Side chain changes in a minibinder for an Mss4-like protein

The target was a yeast Mss4-like protein, or possibly one domain of it: MPIKSYSDLGGKWPTGIVRCPFDSCNTRIIALTPQLASTEVLLENAPSMAAQGKSFLQVNDVWDFDNVGVSRTAPDLEKSEAVGQLSKVERLLICGECDKGPIGFAGYVNAQDSDVKNLRYYLSCDTVKYDV

The starting design was a minibinder of 94 residues: NPVNYPYAAKRILNKLFQLLFKGSKDPEMKSDAAVILSDVRKKLGKMSRKQQKEALKLVEDVAKEVEGHPEKVKDPEYKRNFLSKVLKIFAQFN

This is the structural model for those sequences.
């Protein structure tokens, strides 16, 4: 069954499974649904992910991921630049099975915000793979 | 297929954490739980095979306790005690 990259989708979003891109892992990250696909956004100043690209899917609840790890800190993030609507990037996301990444990041719209319910989670379209 | 102790333990932990924390109204506890689960899964991958087998047994015991008390799944104190218990279990390795 062929696993596809973001570019292979050709601007269309089939249903399926978003999977870890790293060698020998292929674990499920999140279900690919029309609802998730509709969240696609360009984030010009996003932190460097494992693959280059500026397109992200927004996930509002970390517990919607099937298998993702959340870093405790984001030590290498650019501190002075906004990322789309985010004023502060707080965490990086990694594959929960193999611990490789980054496959995404999380942050706040307001830099003074510390209420974790207001975190926005973003999954890198170009980093993950698609089992569709 | 041979028993894959860390895979089995991770599957049980994922199920328990989803049961207790998906849909929770406590955003700090949800965030703490996500970090704890991530830390514990990483530690499982670094343990010896003997330690992984022991961890699996302890995780299975926790699962039986949680499944035996379905009325407590929404209780915030029970959820905090669950997190403390998971942390205590994994603190004894390395």
């Amino acid at each position: 069954m062929p696993i596809k990259s973001y570019s292979d989708l050709g601007g269309k979003w089939p249903t399926g499974i978003v999977r870890c891109p790293f060698d020998s892992c292929n674990t499920r990250i999140i279900a690919l649904t029309p609802q998730l696909a509709s969240t696609e956004v360009l984030l010009e100043n996003a932190p460097s992910m494992a693959a280059q690209g500026k397109s992200f899917l927004q996930v509002n609840d970390v517990w919607d991921f099937d298998n993702v790890g959340v870093s405790r800190t984001a030590p290498d993030l650019e501190k002075s630049e906004a990322v789309g609507q985010l004023s502060k990037v707080e965490r990086l996301l990694i594959c929960g099975e193999c611990d490789k990444g980054p496959i995404g990041f999380a942050g706040y719209v307001n830099a003074q915000d510390s209420d974790v319910k207001n975190l926005r989670y973003y999954l890198s379209c170009d980093t993950v793979k698609y089992d569709v | 297929n041979p028993v894959n102790y860390p895979y089995a333990a991770k599957r049980i932990l994922n199920k328990l954490f989803q049961l207790l924390f998906k849909g929770s109204k406590d955003p700090e506890m949800k965030s703490d739980a996500a970090v704890i689960l991530s830390d514990v899964r990483k530690k499982l991958g670094k343990m010896s095979r003997k330690q992984q087998k022991e961890a699996l047994k302890l995780v299975e015991d926790v699962a039986k306790e949680v499944e035996g008390h379905p009325e407590k799944v929404k209780d915030p104190e029970y959820k905090r005690n669950f997190l403390s218990k998971v942390l205590k279990i994994f603190a004894q390795f390395n």

The site centred on the target's W63, a tryptophan in a short helix. Beside it ran an acidic, polar stretch leading into a strand at G69 and V70, followed by R72. A target loop bearing G96, E97 and D99 and a helix bearing V116 and K117 completed the surface. The binder met it with two helices and their connecting loop, gathering its F17, F21, K22, K30, A34 and L37 around the tryptophan.

All structures and outcomes here were computed, so the rankings reflect predictions and no measured affinity. Each variant was made from the best design up to that point, called the current lead, and compared with it.

The first variant changed K to L at position 22, in the binder's connecting loop, where the lysine rested against the target's W63. It ranked lower than the start and was dropped. No reliable model of the complex emerged. Leucine can usually cover an aromatic ring, so the loss may have had more to do with removing a positive charge near the target's D64.

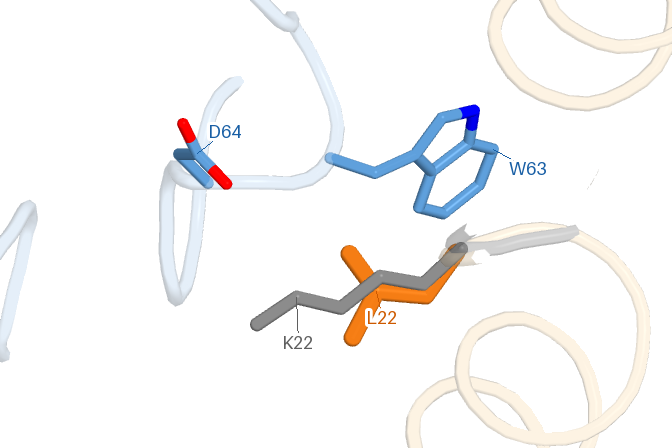
K to L at position 22 is overlaid on the earlier design's pose, with the old side chain in gray, the new one in orange and the target's W63 and D64 in blue. Throughout, dashed lines are the polar contacts of just the one model drawn; some don't hold up in repeat predictions, and the text doesn't count them.

In the second helix, D to W at position 39 replaced an aspartate that lay against the target's R72 and formed a salt bridge with it. Predicted affinity was lower, and the start remained the lead. The binder's placement was uncertain. Tryptophan can stack on arginine, but here that possibility seems to have been a poor trade for an opposite charge.

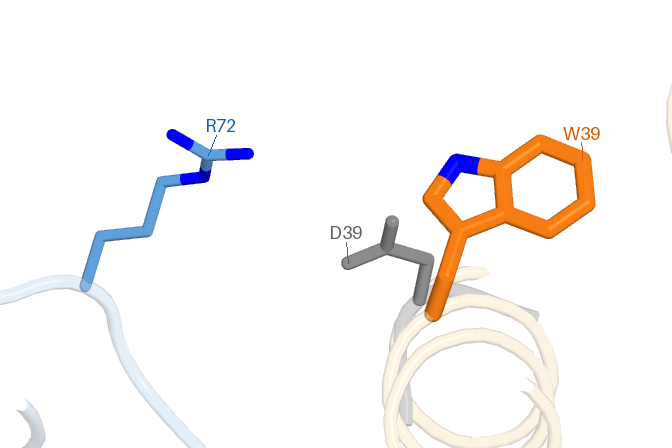
D to W at position 39 is shown with the target's R72.

One helical turn away, V to W at position 35 enlarged another residue that touched the target's R72. This variant was inferior by the score and was set aside. It gave no dependable pose, though a bulky indole may simply have been hard to fit where a compact valine had sat.

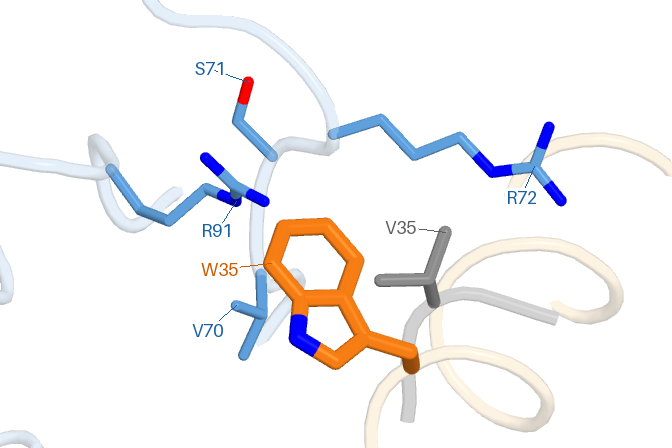
V to W at position 35 is shown with the target's V70, S71, R72 and R91.

Between those positions, S to T at position 38 added a methyl group to a serine that sat against the target's G69. Predicted affinity was much higher, and the variant became the current lead. The threonine touched both G69 and V70 and hydrogen bonded to the backbone of V70. Elsewhere, the binder's A34 gained packing against the target's V70, and the binder's Q18 against W63. Glycine leaves a strand's surface open, and threonine probably filled that space better while presenting its hydroxyl to the backbone.

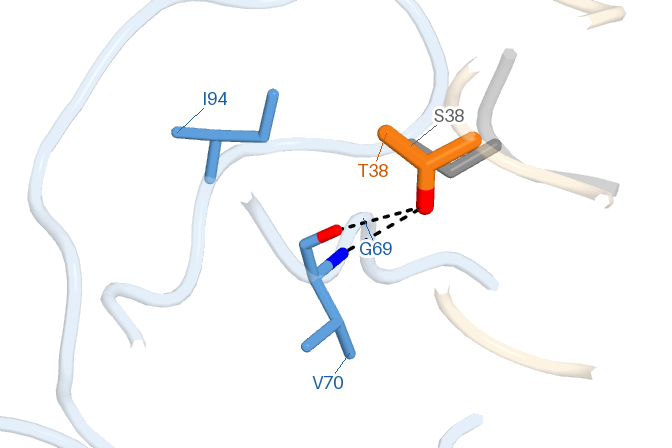
S to T at position 38 is shown with the target's G69, V70 and I94.

With T38 in place, the next change was R to S at position 41, further along the second helix. The arginine had hydrogen bonded to the backbone of the target's G96 and formed a salt bridge with E97. The variant ranked far lower, so arginine stayed. The complex could not be modelled with confidence, but serine is uncharged and was probably too short to reach that loop.

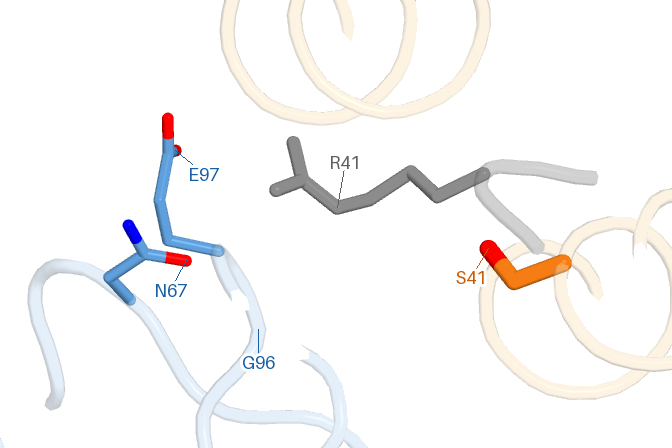
R to S at position 41 is shown with the target's N67, G96 and E97.

In the first helix, K to Y at position 10 replaced a lysine that only grazed the target's E97. The result was far superior by the score and became the current lead. The tyrosine lay against G96 and E97 and hydrogen bonded to the target's N67. Nearby, the binder's R11 gained a salt bridge with E97, and its N14 a hydrogen bond to the backbone of the target's D66. The binder's R41 moved its backbone bond from G96 to E97, while its Q18 lost one to W63. A ring with a polar tip likely suited this spot because it could cover one target loop while bonding to another.

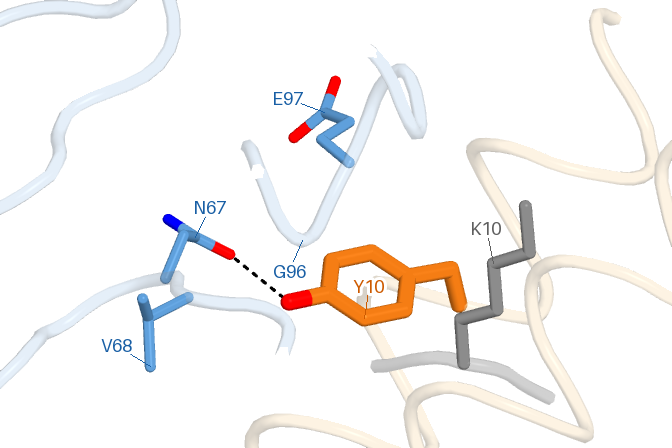
K to Y at position 10 is shown with the target's N67, V68, G96 and E97.

On the lead carrying Y10 and T38, E to Y at position 28 altered a glutamate near the start of the second helix that touched the target's V116. The change was predicted to be damaging and was not kept. The tyrosine contacted the target's D115 instead. Trading a nonpolar partner for a charged one may have given the ring little useful surface to bury.

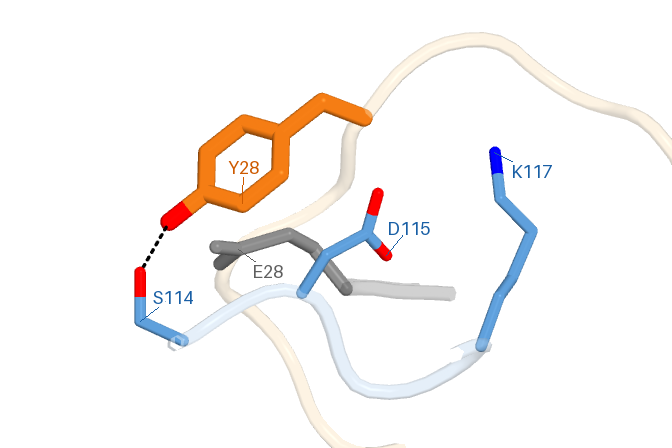
E to Y at position 28 is shown with the target's S114, D115 and K117, with the old binder overlaid on the new pose.

Another variant combined K to W at position 22 with R to L at position 41. The loop lysine had leaned on the target's W63, and the arginine had bonded to the backbone of E97. Predicted affinity was much lower, and neither change was retained. There was no trustworthy pose. Both changes swapped a positive residue for a hydrophobic one near acidic target surface, a plausible cost, but their shares could not be separated.

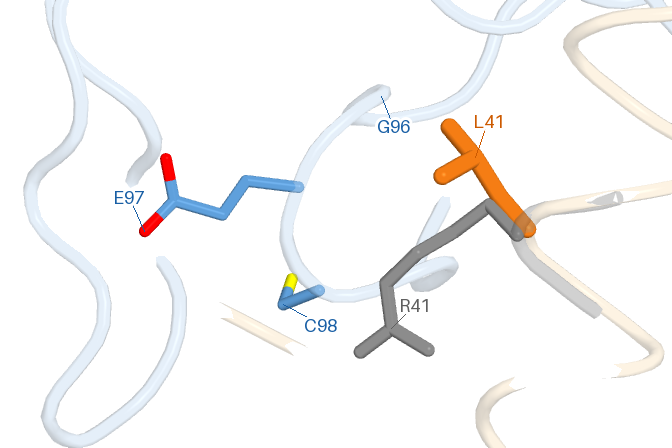
R to L at position 41 is overlaid on the earlier design's pose beside the target's G96, E97 and C98.

V to D at position 35 put a negative charge where the binder's valine had touched the target's R72. It ranked far lower, leaving the lead unchanged. The aspartate made no lasting contact with R72 or any other target residue, and the binder's T38 lost its packing against V70. Together with the tryptophan result, this suggests that the position suited a compact nonpolar side chain. An opposite charge nearby did not guarantee a salt bridge.

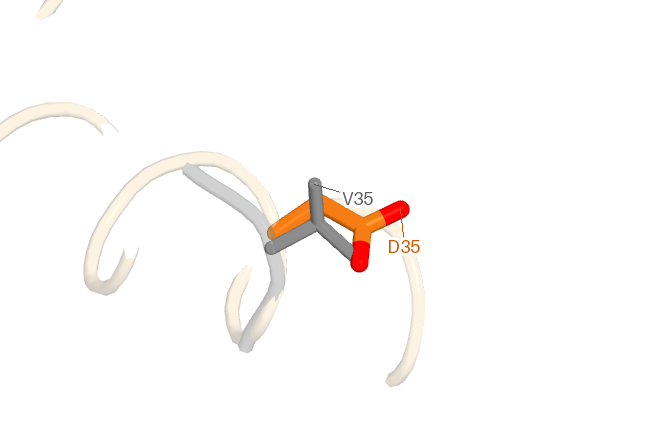
V to D at position 35 is shown with the old binder overlaid on the new pose and no target residue near enough to draw.

Back in the first helix, N to Q at position 14 lengthened an amide side chain by one carbon. The asparagine had hydrogen bonded to the target's N67 and to the backbone of D66. The variant was far inferior by the score and was discarded. Glutamine kept the D66 bond but lost N67, and the binder's Y10 no longer lay against G96 and E97. There were gains too, between the binder's Q18 and the target's W63, and from the binder's G23 and K30 to the target's D61. The disturbance around N67 and Y10 apparently outweighed them.

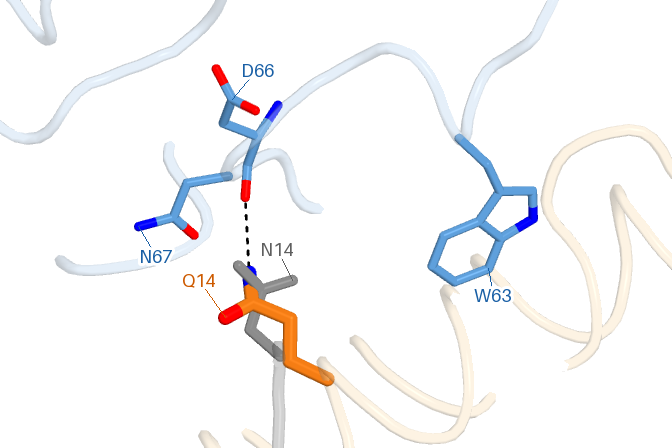
N to Q at position 14 is shown with the target's W63, D66 and N67.

Next came E to R at position 28 together with D to Y at position 39, both in the second helix. The glutamate had touched the target's V116, and the aspartate had paired with R72. The combination was predicted to be severely damaging, and the lead stood. No clear binding arrangement emerged. Losing the salt bridge may have mattered, as suspected for tryptophan at 39, but the change at 28 could also have contributed.

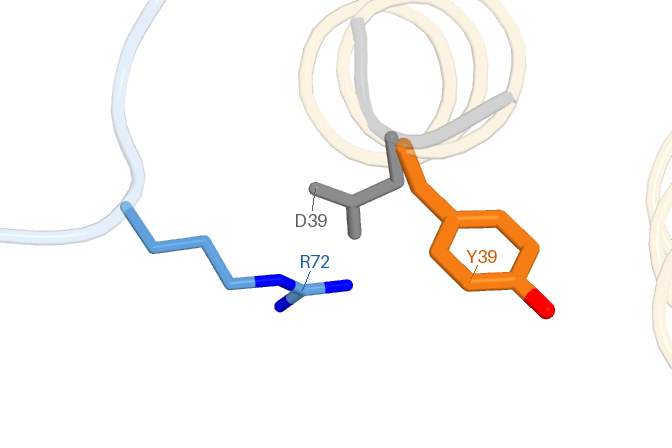
D to Y at position 39 is overlaid on the earlier design's pose beside the target's R72.

In the first helix, Y to L at position 7 was paired with N to Y at position 14. The old tyrosine had touched the target's E97, while the asparagine had bonded to N67 and the D66 backbone. This variant ranked higher, and both changes passed into the current lead. L7 still touched E97. Y14 spread across the target's W63, F65, D66 and N67 and hydrogen bonded to the backbones of F65 and V68. The binder's Q18 gained a bond to the W63 backbone, its K22 a salt bridge with D64, and its G23 a backbone bond to D61. A rigid ring may have filled this stretch in a way that flexible glutamine could not, although neither change was tested alone and the credit belongs to the pair.

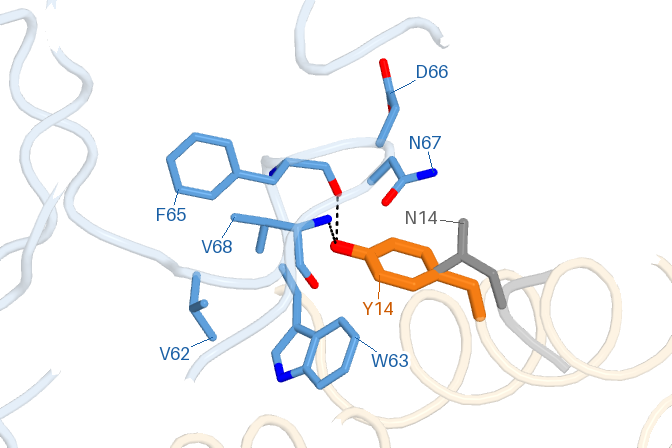
N to Y at position 14 is shown with the target's V62, W63, F65, D66, N67 and V68.

A to V at position 34 enlarged a second-helix alanine nestled among the target's V62, W63 and V70. The change was predicted to be tolerated, ranking about level with the lead, and alanine was retained. Valine touched the same residues, while the binder's A33 gained packing against W63 and its K30 lost packing against D61. The hollow seemed to have room for the extra bulk without rewarding it.

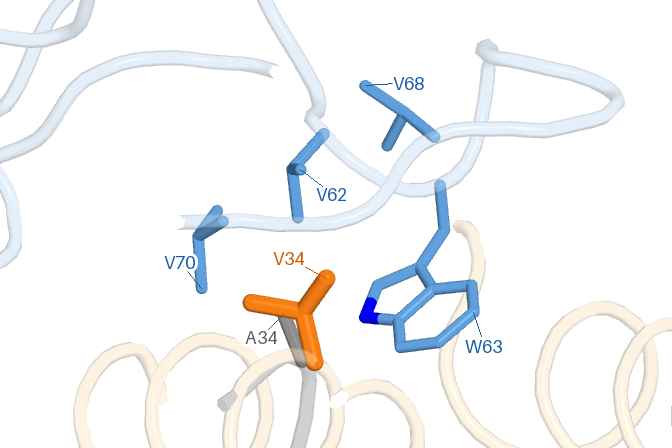
A to V at position 34 is shown with the target's V62, W63, V68 and V70.

A variant spanning both helices combined Y to T at position 10 with A to M at position 33. The tyrosine had bonded to the target's N67 and covered G96 and E97, whereas the alanine only brushed W63. Predicted affinity was much lower, and both changes were dropped. The pose was unreliable. Threonine probably could not span the target loops as tyrosine had, though a cost from methionine could not be excluded.

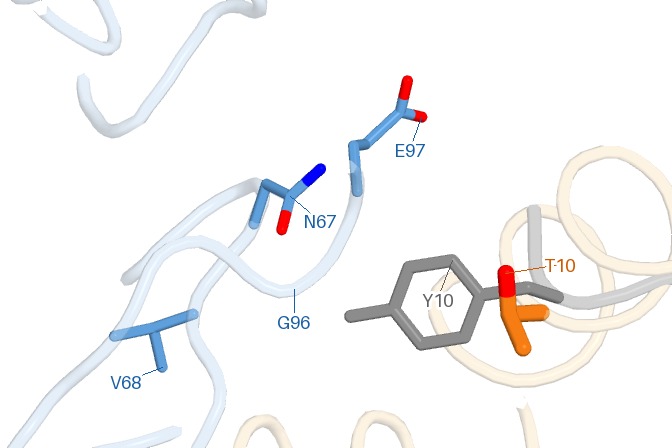
Y to T at position 10 is overlaid on the earlier design's pose beside the target's N67, V68, G96 and E97.

A to V at position 33 and L to M at position 37 changed neighbouring turns of the second helix. The alanine had been at the fringe of the target's W63, and the leucine had pressed against it. The variant ranked far lower and was not carried forward. With no credible pose, the contacts offered no explanation. Valine's weaker preference for helices or a poorer fit around the tryptophan might have been responsible.

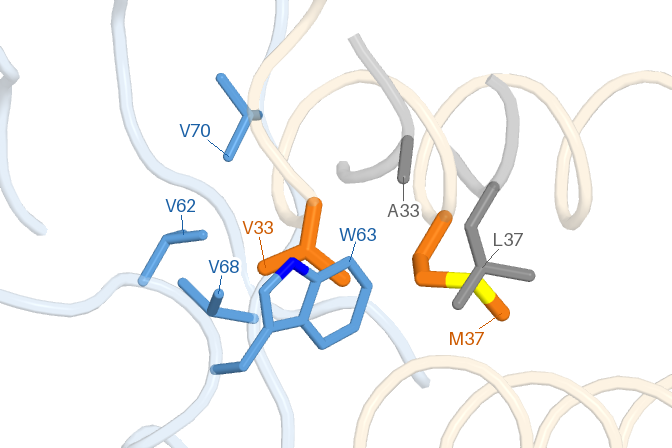
A to V at position 33 and L to M at position 37 are overlaid on the earlier design's pose beside the target's V62, W63, V68 and V70.

R to M at position 41 put a long, neutral side chain in place of the arginine, which in this lead bonded to the backbones of the target's G96 and E97. It was far inferior by the score, and arginine was kept. The binder could not be placed reliably. Since serine had also fared badly, as had the pair containing leucine, the position likely needed reach combined with hydrogen bond donors or positive charge.

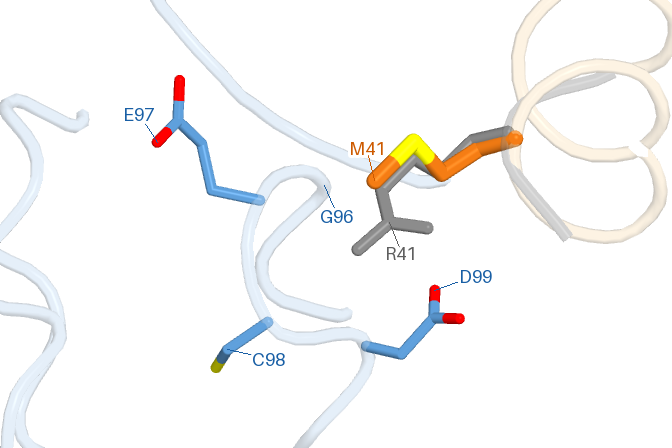
R to M at position 41 is overlaid on the earlier design's pose beside the target's G96, E97, C98 and D99.

Q to R at position 18, in the first helix, was combined with G to N at position 23, in the loop. The glutamine had hydrogen bonded to the target's D66 and the backbones of W63 and F65, and the glycine's backbone had bonded to D61. Predicted affinity was about the same, so the lead stayed. R18 lay against W63 and D66, bonded to the backbones of W63 and D64, and formed a salt bridge with D66. N23 had no stable partner, and the binder's K30 lost packing against D61. Gains and losses may have cancelled.

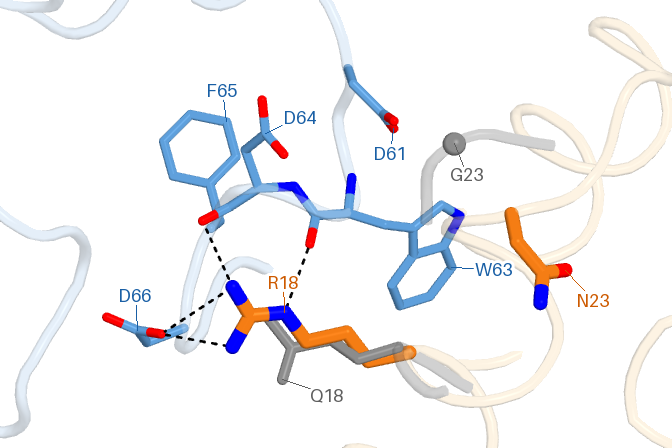
Q to R at position 18 and G to N at position 23 are shown with the target's D61, W63, D64, F65 and D66.

The best design overall carried L7, Y10, Y14 and T38, had a confidently predicted interface, and ranked far higher than the start: NPVNYPLAAYRILYKLFQLLFKGSKDPEMKSDAAVILTDVRKKLGKMSRKQQKEALKLVEDVAKEVEGHPEKVKDPEYKRNFLSKVLKIFAQFN

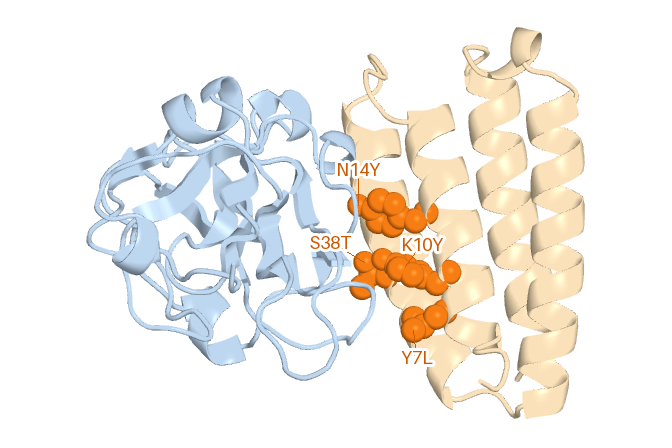
The whole final complex is shown with the target in pale blue, the binder in pale orange and the side chains that differ from the start as orange spheres.

The predictions favored a binder that enclosed the target's W63 in nonpolar side chains and hydrogen bonded to the exposed backbone nearby. The binder's F17, F21, A34 and L37 lined that enclosure, although the phenylalanines were never varied, and position 34 accepted alanine or valine. The clearest single gains were threonine at 38, against the target's G69 and V70, and tyrosine at 10, linking the target's N67 to G96 and E97. Tyrosine at 14 was favored in company with leucine at 7.

Around that core, the predictions favored arginine at 41 for the target's acidic loop, a compact nonpolar residue at 35, and a long hydrogen bond donor at 18. They also favored keeping the binder's K22, E28 and D39, though D39 was no longer among the contacts in the final model. The changes they argued against were large hydrophobic replacements for these charged residues, any tested loss of R41, tryptophan or aspartate at 35, glutamine at 14, and the pairs that enlarged A33 while replacing Y10 or L37.